# Mutating a nanobody against a limpet gamma-glutamylcyclotransferase

The starting design is a 112-residue nanobody modelled against gamma-glutamylcyclotransferase from Patellogastropoda, resting mainly on its CDR2 loop. All structures and binding effects here are computed predictions, not experimental measurements.

Target: MGMFLYFSFGSNLLKERIRISNPSAVYQGIGQLKGYRFRYGLPKGMKDPLETRWRGSAATIEKDVSQSVWGTLWTLNDTDRPNLDRQEYTYTPIVVNVVDEKGKNCSCLTYQIKELEEGLALPSPQYKDVVLRGARQSKLPEEYIMFLESLPDNGFEGRVEVYEKVLKLLENNTP

Starting nanobody: EVQLVESGGGLVQAGGSLRLSCVASGIISSGSAMAWYRQPPGNERDWVATIVLEFYQDADSVKGRFTVSRDNAKNTLYLQMNSLEPEDTATYYCWDNKRKIWGQGTLVTVSS

Co-folded model of the target and the binder:
């Protein structure tokens, strides 16, 4: 019965999104990853952002001693790790220290794109919407949410299949 | 009524530096999202950088060359522009995301 702690800063901020591929996920609160900054990016070798699942770039982190990344903490069963790795197949798993709401340092698994394609592509509005919904759902700091909201998107208006699945789950959760 | 006024633009040779300022006439909360955009001649307005408190992000086209910062005591947003290239030629605008207001712009011309 092994379990691990996972720190999310992207689309898995939203409970309805993370549980699509990670049914054992149990929400543990919010956390702050110091010494990193949030950005959008594409893995090296992926030249057309519109051919991705989200039709745009996705969230990653990179070291920056002056900044922090806010996100959500989850406990997952070890049996879900392959599903999470598959979801994050373009990322590298790393272990980071995250400060939780009680000020406790937590050793967490997270995912980082180590090598980014040059010429930062923007995220789709659909991806950004999921990130923002997750940030608001867990009540990340208001200033961090305003930061995420203020970043541009690529204006993609076409179909994003994964986004439609998330929206359907959100509709099923309303009273 | 809050107004944003940019300054510091001008003509500079490639490889040079400029520092742009955007001064607000009213109080801007330290938690308000502020940004720089630029509009090259004959083109649409492009995002350059955004800052909210310690959180910031910049466009890849300027990464490592431009630095966004703010001085809340002076109600001022800055853009430090180093290693300027002719492609950086544009009118630079300050943006207050909460109030949805633009400054008047300051022209930067980079000659080869």
């Amino acid at each position: 019965m092994g379990m691990f702690l996972y720190f999310s800063f992207g689309s898995n901020l939203l409970k309805e999104r993370i549980r699509i591929s990670n049914p054992s996920a149990v929400y543990q609160g919010i956390g702050q990853l110091k010494g990193y900054r949030f950005r959008y990016g594409l893995p090296k070798g992926m030249k057309d952002p519109l051919e991705t699942r989200w039709r745009g770039s996705a969230a990653t982190i990179e070291k920056d001693v002056s900044q922090s990344v806010w996100g959500t903490l989850w406990t997952l069963n070890d049996t879900d790790r392959p599903n999470l790795d598959r979801q994050e197949y373009t990322y590298t798993p790393i272990v980071v220290n995250v400060v939780d709401e009680k000020g406790k340092n937590c050793s967490c698994l997270t995912y980082q794109i180590k090598e980014l394609e040059e010429g930062l592509a923007l995220p789709s509005p659909q991806y950004k919407d999921v990130v923002l919904r997750g940030a608001r759902q867990s009540k990340l700091p208001e200033e961090y949410i305003m930061f995420l909201e203020s970043l541009p998107d690529n204006g993609f208006e076409g179909r994003v299949e994964v986004y439609e699945k998330v929206l359907k789950l959100l509709e099923n959760n309303t009273p | 009524e809050v107004q944003l006024v940019e300054s510091g633009g001008g003509l500079v040779q490639a490889g040079g530096s400029l520092r742009l300022s955007c001064v607000a006439s009213g109080i801007i909360s330290s938690g308000s999202a502020m940004a720089w955009y630029r509009q090259p001649p004959g083109n649409e307005r492009d995002w350059v950088a955004t800052i909210v408190l310690e959180f910031y992000q910049d466009a890849d086209s300027v990464k490592g060359r431009f630095t966004v910062s703010r001085d809340n005591a002076k109600n001022t947003l800055y853009l430090q522009m180093n290693s300027l290239e002719p492609e950086d030629t544009a009118t630079y605008y300050c943006w207050d995301n909460k109030r949805k207001i633009w400054g008047q712009g300051t022209l930067v011309t980079v000659s080869s």

Numbering runs sequentially along each chain, without an antibody scheme. The binder's Val52, Leu53, Phe55, Gln57 and Asn97 lie along the target helix spanning Glu143 to Ser150, and Phe55 also reaches the target's Trp70. Binder Tyr56 hydrogen-bonds to the target's loop from Asp64 to Gln67, while binder Asp58 and Asp60 form salt bridges with the target's Arg37 and Arg39, respectively.

Each trial mutates the current lead, initially this design, and is compared with it.

## Glutamate 54 to valine

What happens when a CDR2 acid becomes hydrophobic?

The variant is predicted to bind more weakly and is dropped. Glu54 only grazes the target's Gln67, whereas Val54 makes a backbone hydrogen bond to it. However, the binder's Trp47 loses contact with the target's Leu151, which may outweigh that gain.

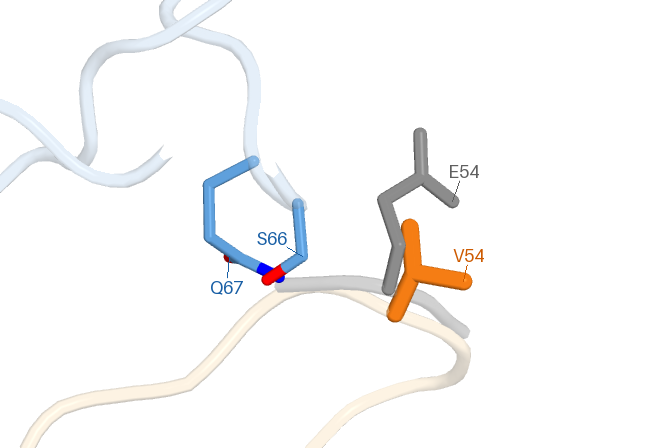
Glutamate 54 to valine beside target Ser66 and Gln67, with the old side chain gray, the new one orange and target residues blue. Each close-up shows one of several predicted models, with close polar atoms joined by dashes; only those that persist from model to model count as bonds in the text.

## Alanine 33 to proline

How does a proline fare in CDR1?

It is predicted to improve binding, and Pro33 is carried forward. Alanine scarcely reaches the target's Met146 and Ser150, but proline packs against both, probably because its ring fills more space beside the helix. Binder Gln57 also gains a hydrogen bond to the backbone of target Phe38.

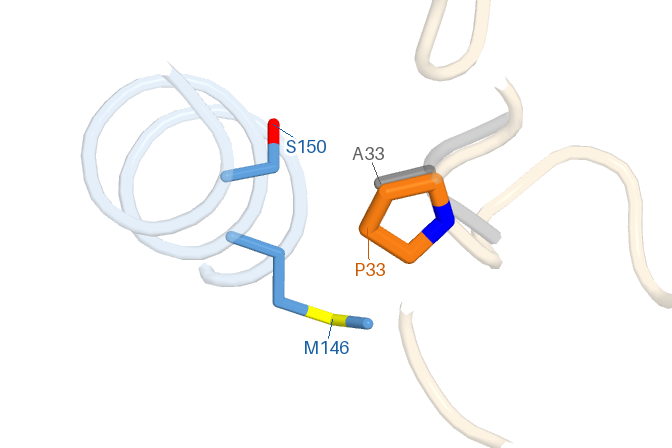
Alanine 33 to proline, with target Met146 and Ser150.

## Serine 32 to threonine, phenylalanine 55 to isoleucine, glutamine 57 to arginine, asparagine 97 to arginine

What comes of changing all three CDRs together?

The combination is predicted to be strongly deleterious. No reliable binding pose emerges, so the new contacts are unknown. Isoleucine removes the ring lying against the target's Trp70, Tyr144 and Phe147, and Arg57 could be repelled by the target's Arg39, but neither effect is isolated.

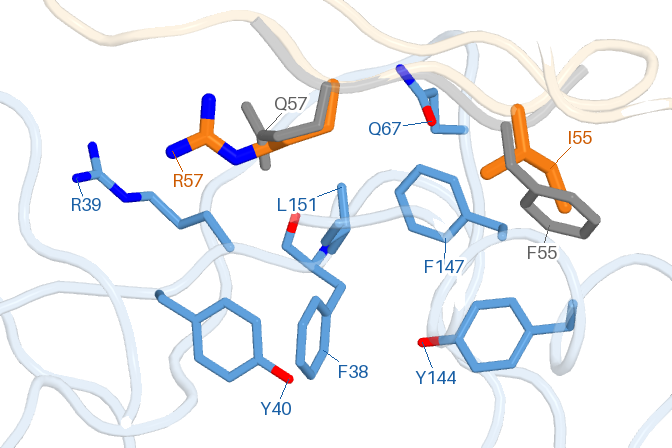
Glutamine 57 to arginine and phenylalanine 55 to isoleucine, with target Arg39, Tyr144 and Phe147.

## Leucine 53 to isoleucine, glutamate 54 to aspartate, phenylalanine 55 to leucine, alanine 59 to serine

What do four fairly conservative CDR2 mutations do?

Together they are predicted to impair binding severely. Leu55 keeps the target's Tyr144 and Phe147 but loses Trp70, suggesting that it is too small to span all three. Asp54 lacks the backbone hydrogen bond that Glu54 makes to target Gln67 in the current lead. Ile53 and Ser59 keep their predecessors' contacts, while binder Val52 leaves target Glu143.

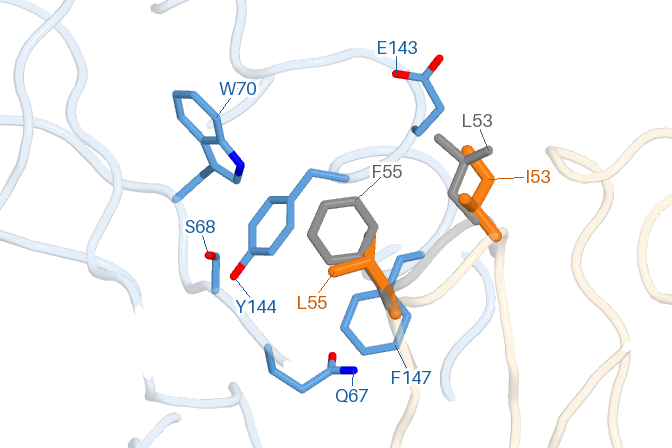
Phenylalanine 55 to leucine and leucine 53 to isoleucine, with target Trp70, Glu143 and Phe147.

## Glutamate 54 to valine, alongside Pro33

How does this mutation behave in the current lead?

This time the variant is predicted to bind far worse. Both residues make the same backbone hydrogen bond to the target's Gln67, so the contacts do not explain the result.

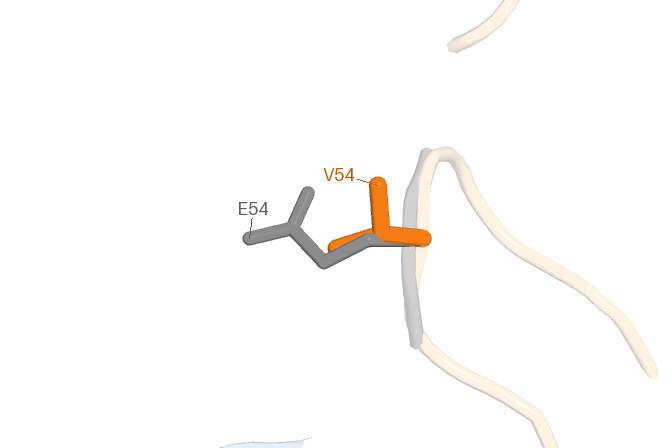
Glutamate 54 to valine, with no target residue close enough to be drawn.

## Serine 32 to asparagine, phenylalanine 55 to isoleucine

What follows from an amide in CDR1 and a branched side chain in CDR2?

Much weaker binding is predicted, and the model finds no convincing pose. Ser32 only brushes the target's Met146, so losing the well-packed Phe55 ring is the likelier cause.

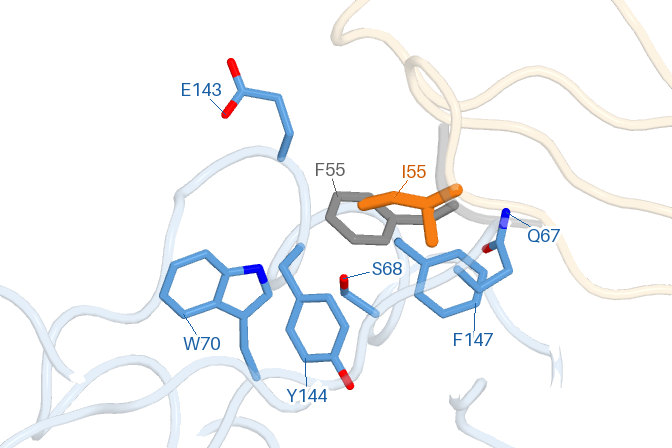
Phenylalanine 55 to isoleucine, with target Trp70, Tyr144 and Phe147.

## Glycine 31 to alanine, tyrosine 56 to leucine

What is the effect of adding a methyl in CDR1 and removing a ring in CDR2?

The pair is predicted to be neutral, and the current lead stays. Ala31, like glycine, sits at the edge of the interface. Leu56 gives up tyrosine's hydrogen bond to target Asp64 and its packing against Gln67, but bonds to Gln67 through the backbone. This ring appears replaceable.

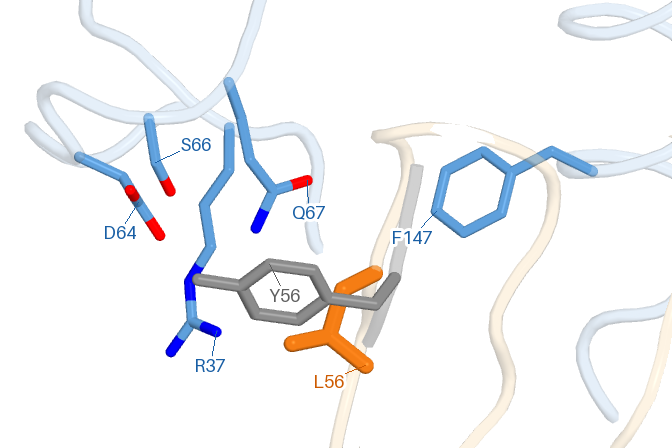
Tyrosine 56 to leucine, with target Asp64, Ser66 and Gln67.

## Phenylalanine 55 to isoleucine, glutamine 57 to arginine

How do these CDR2 mutations fare with the other loops unchanged?

They are predicted to bind far more weakly, with no dependable pose. The pair is therefore enough to disrupt the modelled complex. Ile55 features in every such collapse so far, though never alone.

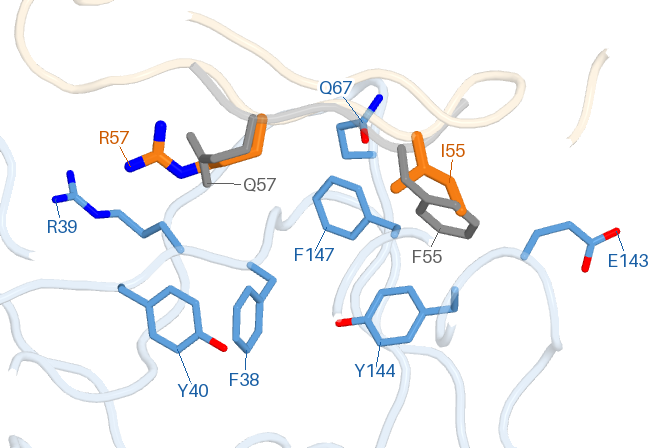
Glutamine 57 to arginine and phenylalanine 55 to isoleucine, with target Phe38, Arg39 and Phe147.

## Threonine 50 to arginine, valine 52 to phenylalanine

What does extra bulk early in CDR2 do?

It is predicted to be highly deleterious. Position 50 shifts from the target's Leu151 to Pro152, and position 52 trades target Glu143 for Met146 while keeping Phe147. The binder's Pro33, Trp47 and Phe55 lose target Met146, Pro152 and Trp70, respectively, and binder Glu54 nears the like-charged Glu143. The larger side chains seem to push the interface out of register.

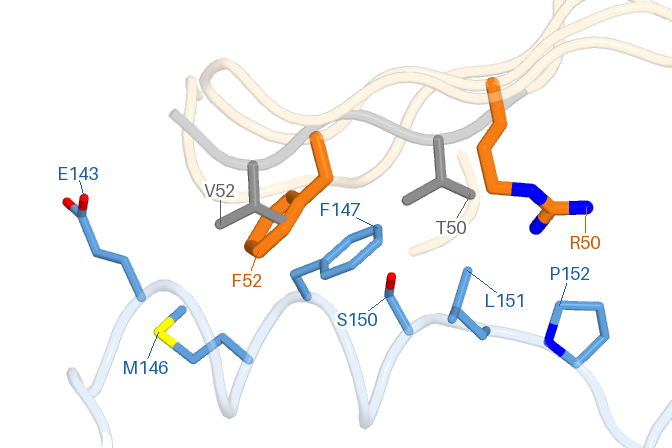
Valine 52 to phenylalanine and threonine 50 to arginine, with target Met146, Phe147, Leu151 and Pro152.

## Phenylalanine 55 to isoleucine, tyrosine 56 to valine, glutamine 57 to leucine, aspartate 58 to glutamine

What results from rewriting four consecutive CDR2 residues?

The variant is predicted to bind much worse and cannot be placed with confidence. It lacks both aromatic rings and the acid that pairs with the target's Arg37. Ile55 is again a suspect, but the other mutations cannot be judged separately.

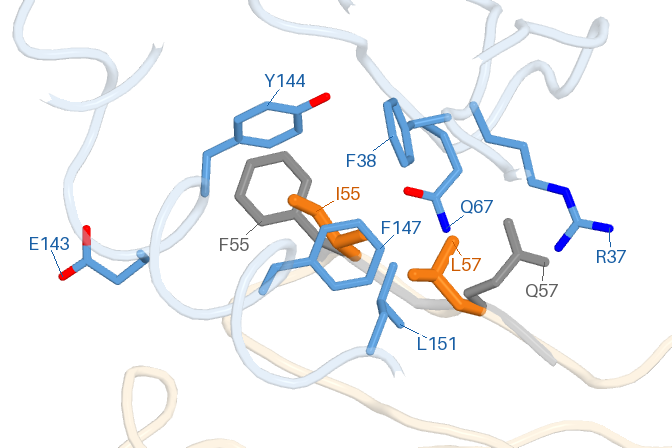
Glutamine 57 to leucine and phenylalanine 55 to isoleucine, laid onto the earlier design's pose, with target Tyr144, Phe147 and Leu151.

## Phenylalanine 55 to tyrosine, glutamine 57 to leucine

How does CDR2 respond to gaining a hydroxyl and losing an amide?

The pair is predicted to be beneficial, and both mutations enter the current lead. Tyr55 keeps the packing against the target's Trp70, Tyr144 and Phe147 and adds a hydrogen bond to Trp70. Leu57 loses the bond to target Phe38 but still lies against Arg39, Phe147 and Leu151, a largely nonpolar site that plausibly suits it. Either mutation could supply the gain.

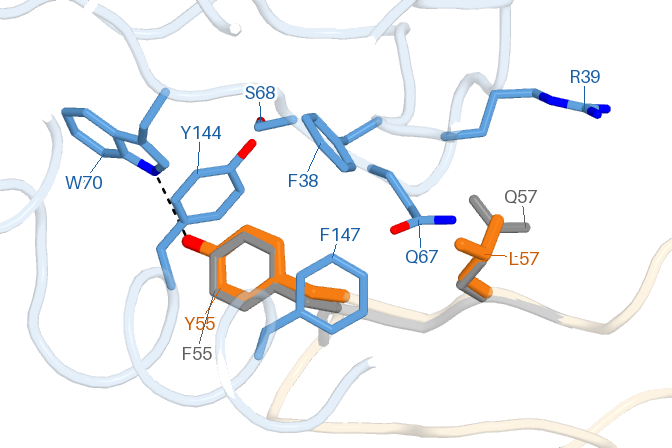
Phenylalanine 55 to tyrosine and glutamine 57 to leucine, with target Arg39, Trp70 and Phe147.

## Tyrosine 55 to aspartate, tyrosine 56 to leucine

What happens when both neighbouring tyrosines are replaced?

This is predicted to impair binding greatly, and no credible pose remains. Leu56 was tolerated earlier, which points to Asp55: a short, charged side chain is a poor match for the target's aromatic cluster.

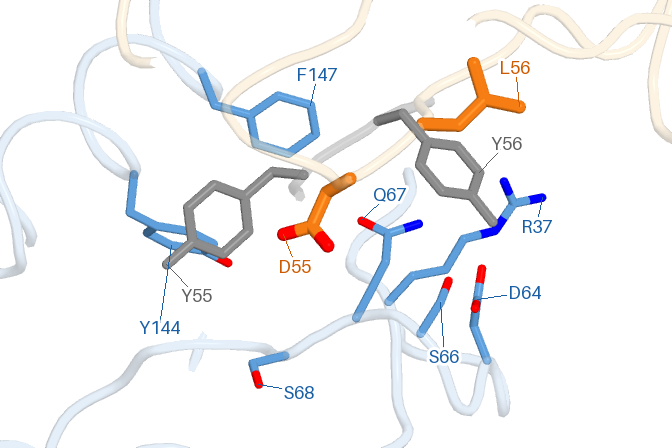
Tyrosine 55 to aspartate and tyrosine 56 to leucine, laid onto the earlier design's pose, with target Gln67, Tyr144 and Phe147.

## Glycine 31 to threonine, tyrosine 55 to phenylalanine, tyrosine 56 to lysine, aspartate 58 to lysine

How does this set, which makes CDR2 more positive, perform?

It is predicted to bind worse. Thr31 and Phe55 gain packing against the target's Glu143, but binder Val52 loses it, and position 55 no longer hydrogen-bonds to target Trp70. Lys56 retains only the backbone bond to target Gln67, losing Asp64 and Ser66. Lys58 forfeits the salt bridge with target Arg37. Added positive charge may be unwelcome near the target's arginines.

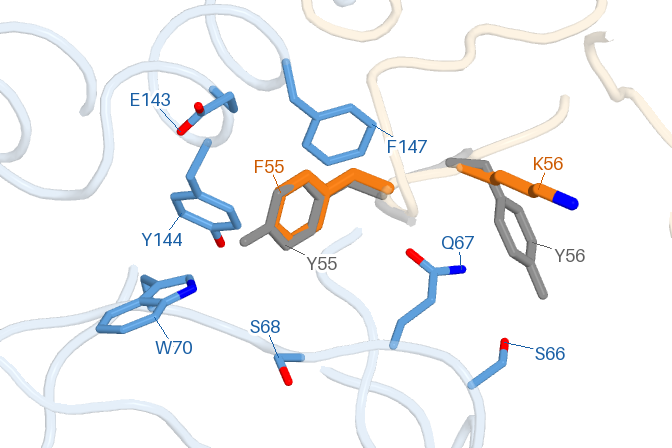
Tyrosine 55 to phenylalanine and tyrosine 56 to lysine, with target Ser66, Gln67 and Trp70.

## Leucine 53 to glycine, tyrosine 55 to phenylalanine, aspartate 58 to leucine, asparagine 97 to histidine

What do three CDR2 mutations and one in CDR3 add up to?

The variant is predicted to bind more tightly and becomes the current lead. Gly53 largely vacates the target's Glu143, which now packs against Phe55 and accepts a hydrogen bond from binder Ser30. Removing leucine may make room for this. Binder Val52 gains target Met146, and His97 keeps asparagine's contact with target Ser150.

The gain comes despite losing the salt bridge to target Arg37, the hydrogen bond to Trp70 and binder Tyr56's bond to Asp64. No single mutation can be credited.

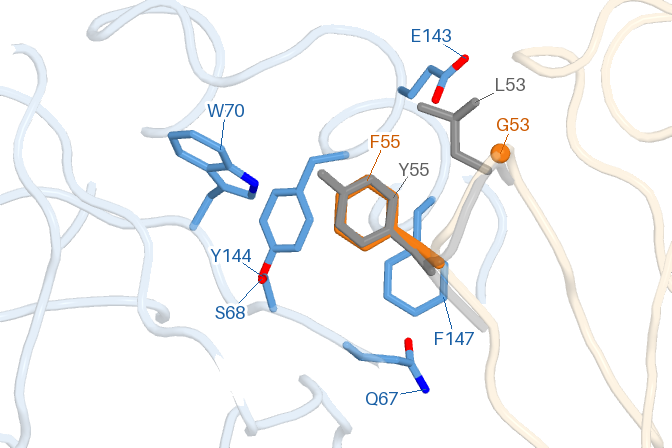
Tyrosine 55 to phenylalanine and leucine 53 to glycine, with target Trp70, Glu143 and Phe147.

## Leucine 57 to glutamate

How does an acid compare with leucine here?

Glutamate is predicted to be deleterious. It forms a salt bridge with the target's Arg37 and keeps Phe147 and Leu151, but stops packing against Arg39. Binder Trp47 loses target Leu120, and binder Lys63 loses its salt bridge with target Glu62. Placing a charge against nonpolar residues probably costs more than the new ion pair returns.

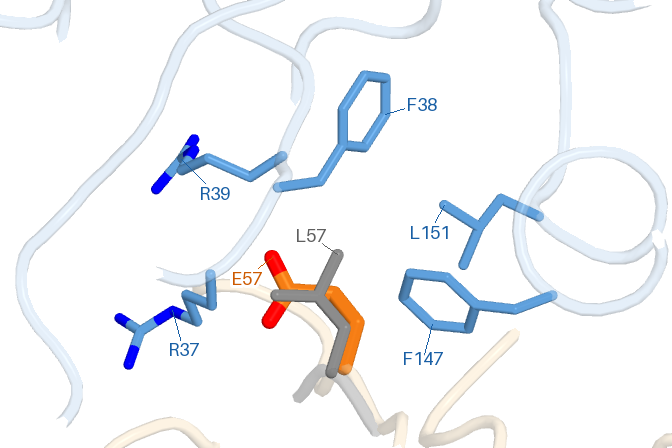
Leucine 57 to glutamate, with target Arg37, Arg39, Phe147 and Leu151.

## Glycine 53 to serine, glutamate 54 to glycine, leucine 57 to isoleucine, histidine 97 to phenylalanine

What is the net effect of these CDR2 and CDR3 mutations?

The variant is predicted to bind more weakly. Ser53 hydrogen-bonds to the target's Glu143, but binder Ser30 stops doing so. Gly54 remains peripheral, and Phe97 adds contact with target Glu149. Ile57 no longer reaches target Leu151, hinting that side-chain shape matters here, although the mutation is not isolated.

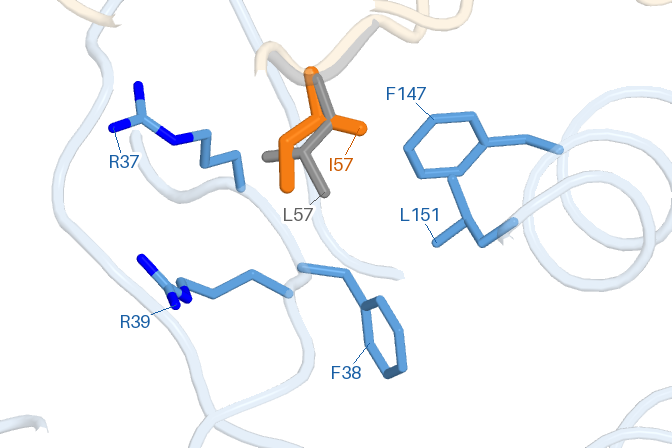
Leucine 57 to isoleucine, with target Arg39, Phe147 and Leu151.

## The resulting design

The best design carries Pro33, Gly53, Leu57, Leu58 and His97, with position 55 back to phenylalanine. It is predicted to bind far better than the start, with a confidently modelled interface.

Final nanobody: EVQLVESGGGLVQAGGSLRLSCVASGIISSGSPMAWYRQPPGNERDWVATIVGEFYLLADSVKGRFTVSRDNAKNTLYLQMNSLEPEDTATYYCWDHKRKIWGQGTLVTVSS

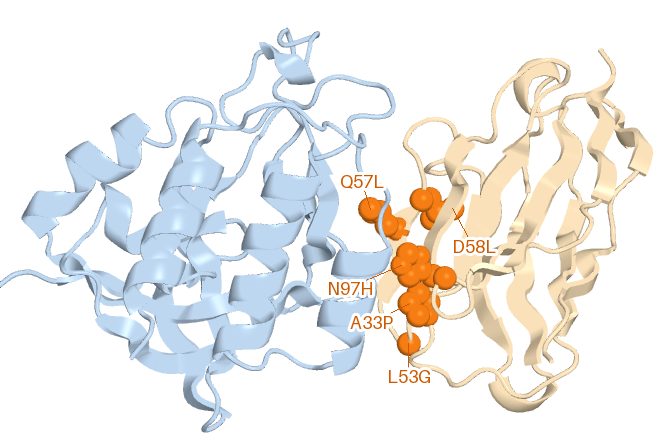
The whole final complex, with the target pale blue, the binder pale orange and side chains that differ from the start as orange spheres.

## What this target wants

The predictions favor phenylalanine or tyrosine at binder position 55, against the target's Trp70, Tyr144 and Phe147. Around that anchor they favor close packing along the target helix: proline at 33, compact residues at 50 and 52, and leucine at 57 reaching Phe147 and Leu151. The best design also leaves position 53 small, with Ser30 bonding to target Glu143, and retains Asp60 paired with target Arg39.

Position 56 appears more forgiving, and the salt bridge from position 58 appears dispensable. The predictions argue against non-aromatic residues at 55, valine at 54, glutamate at 57 and combined bulk at 50 and 52. Variants with added positive charge in CDR2 also consistently fare worse, though always alongside other mutations.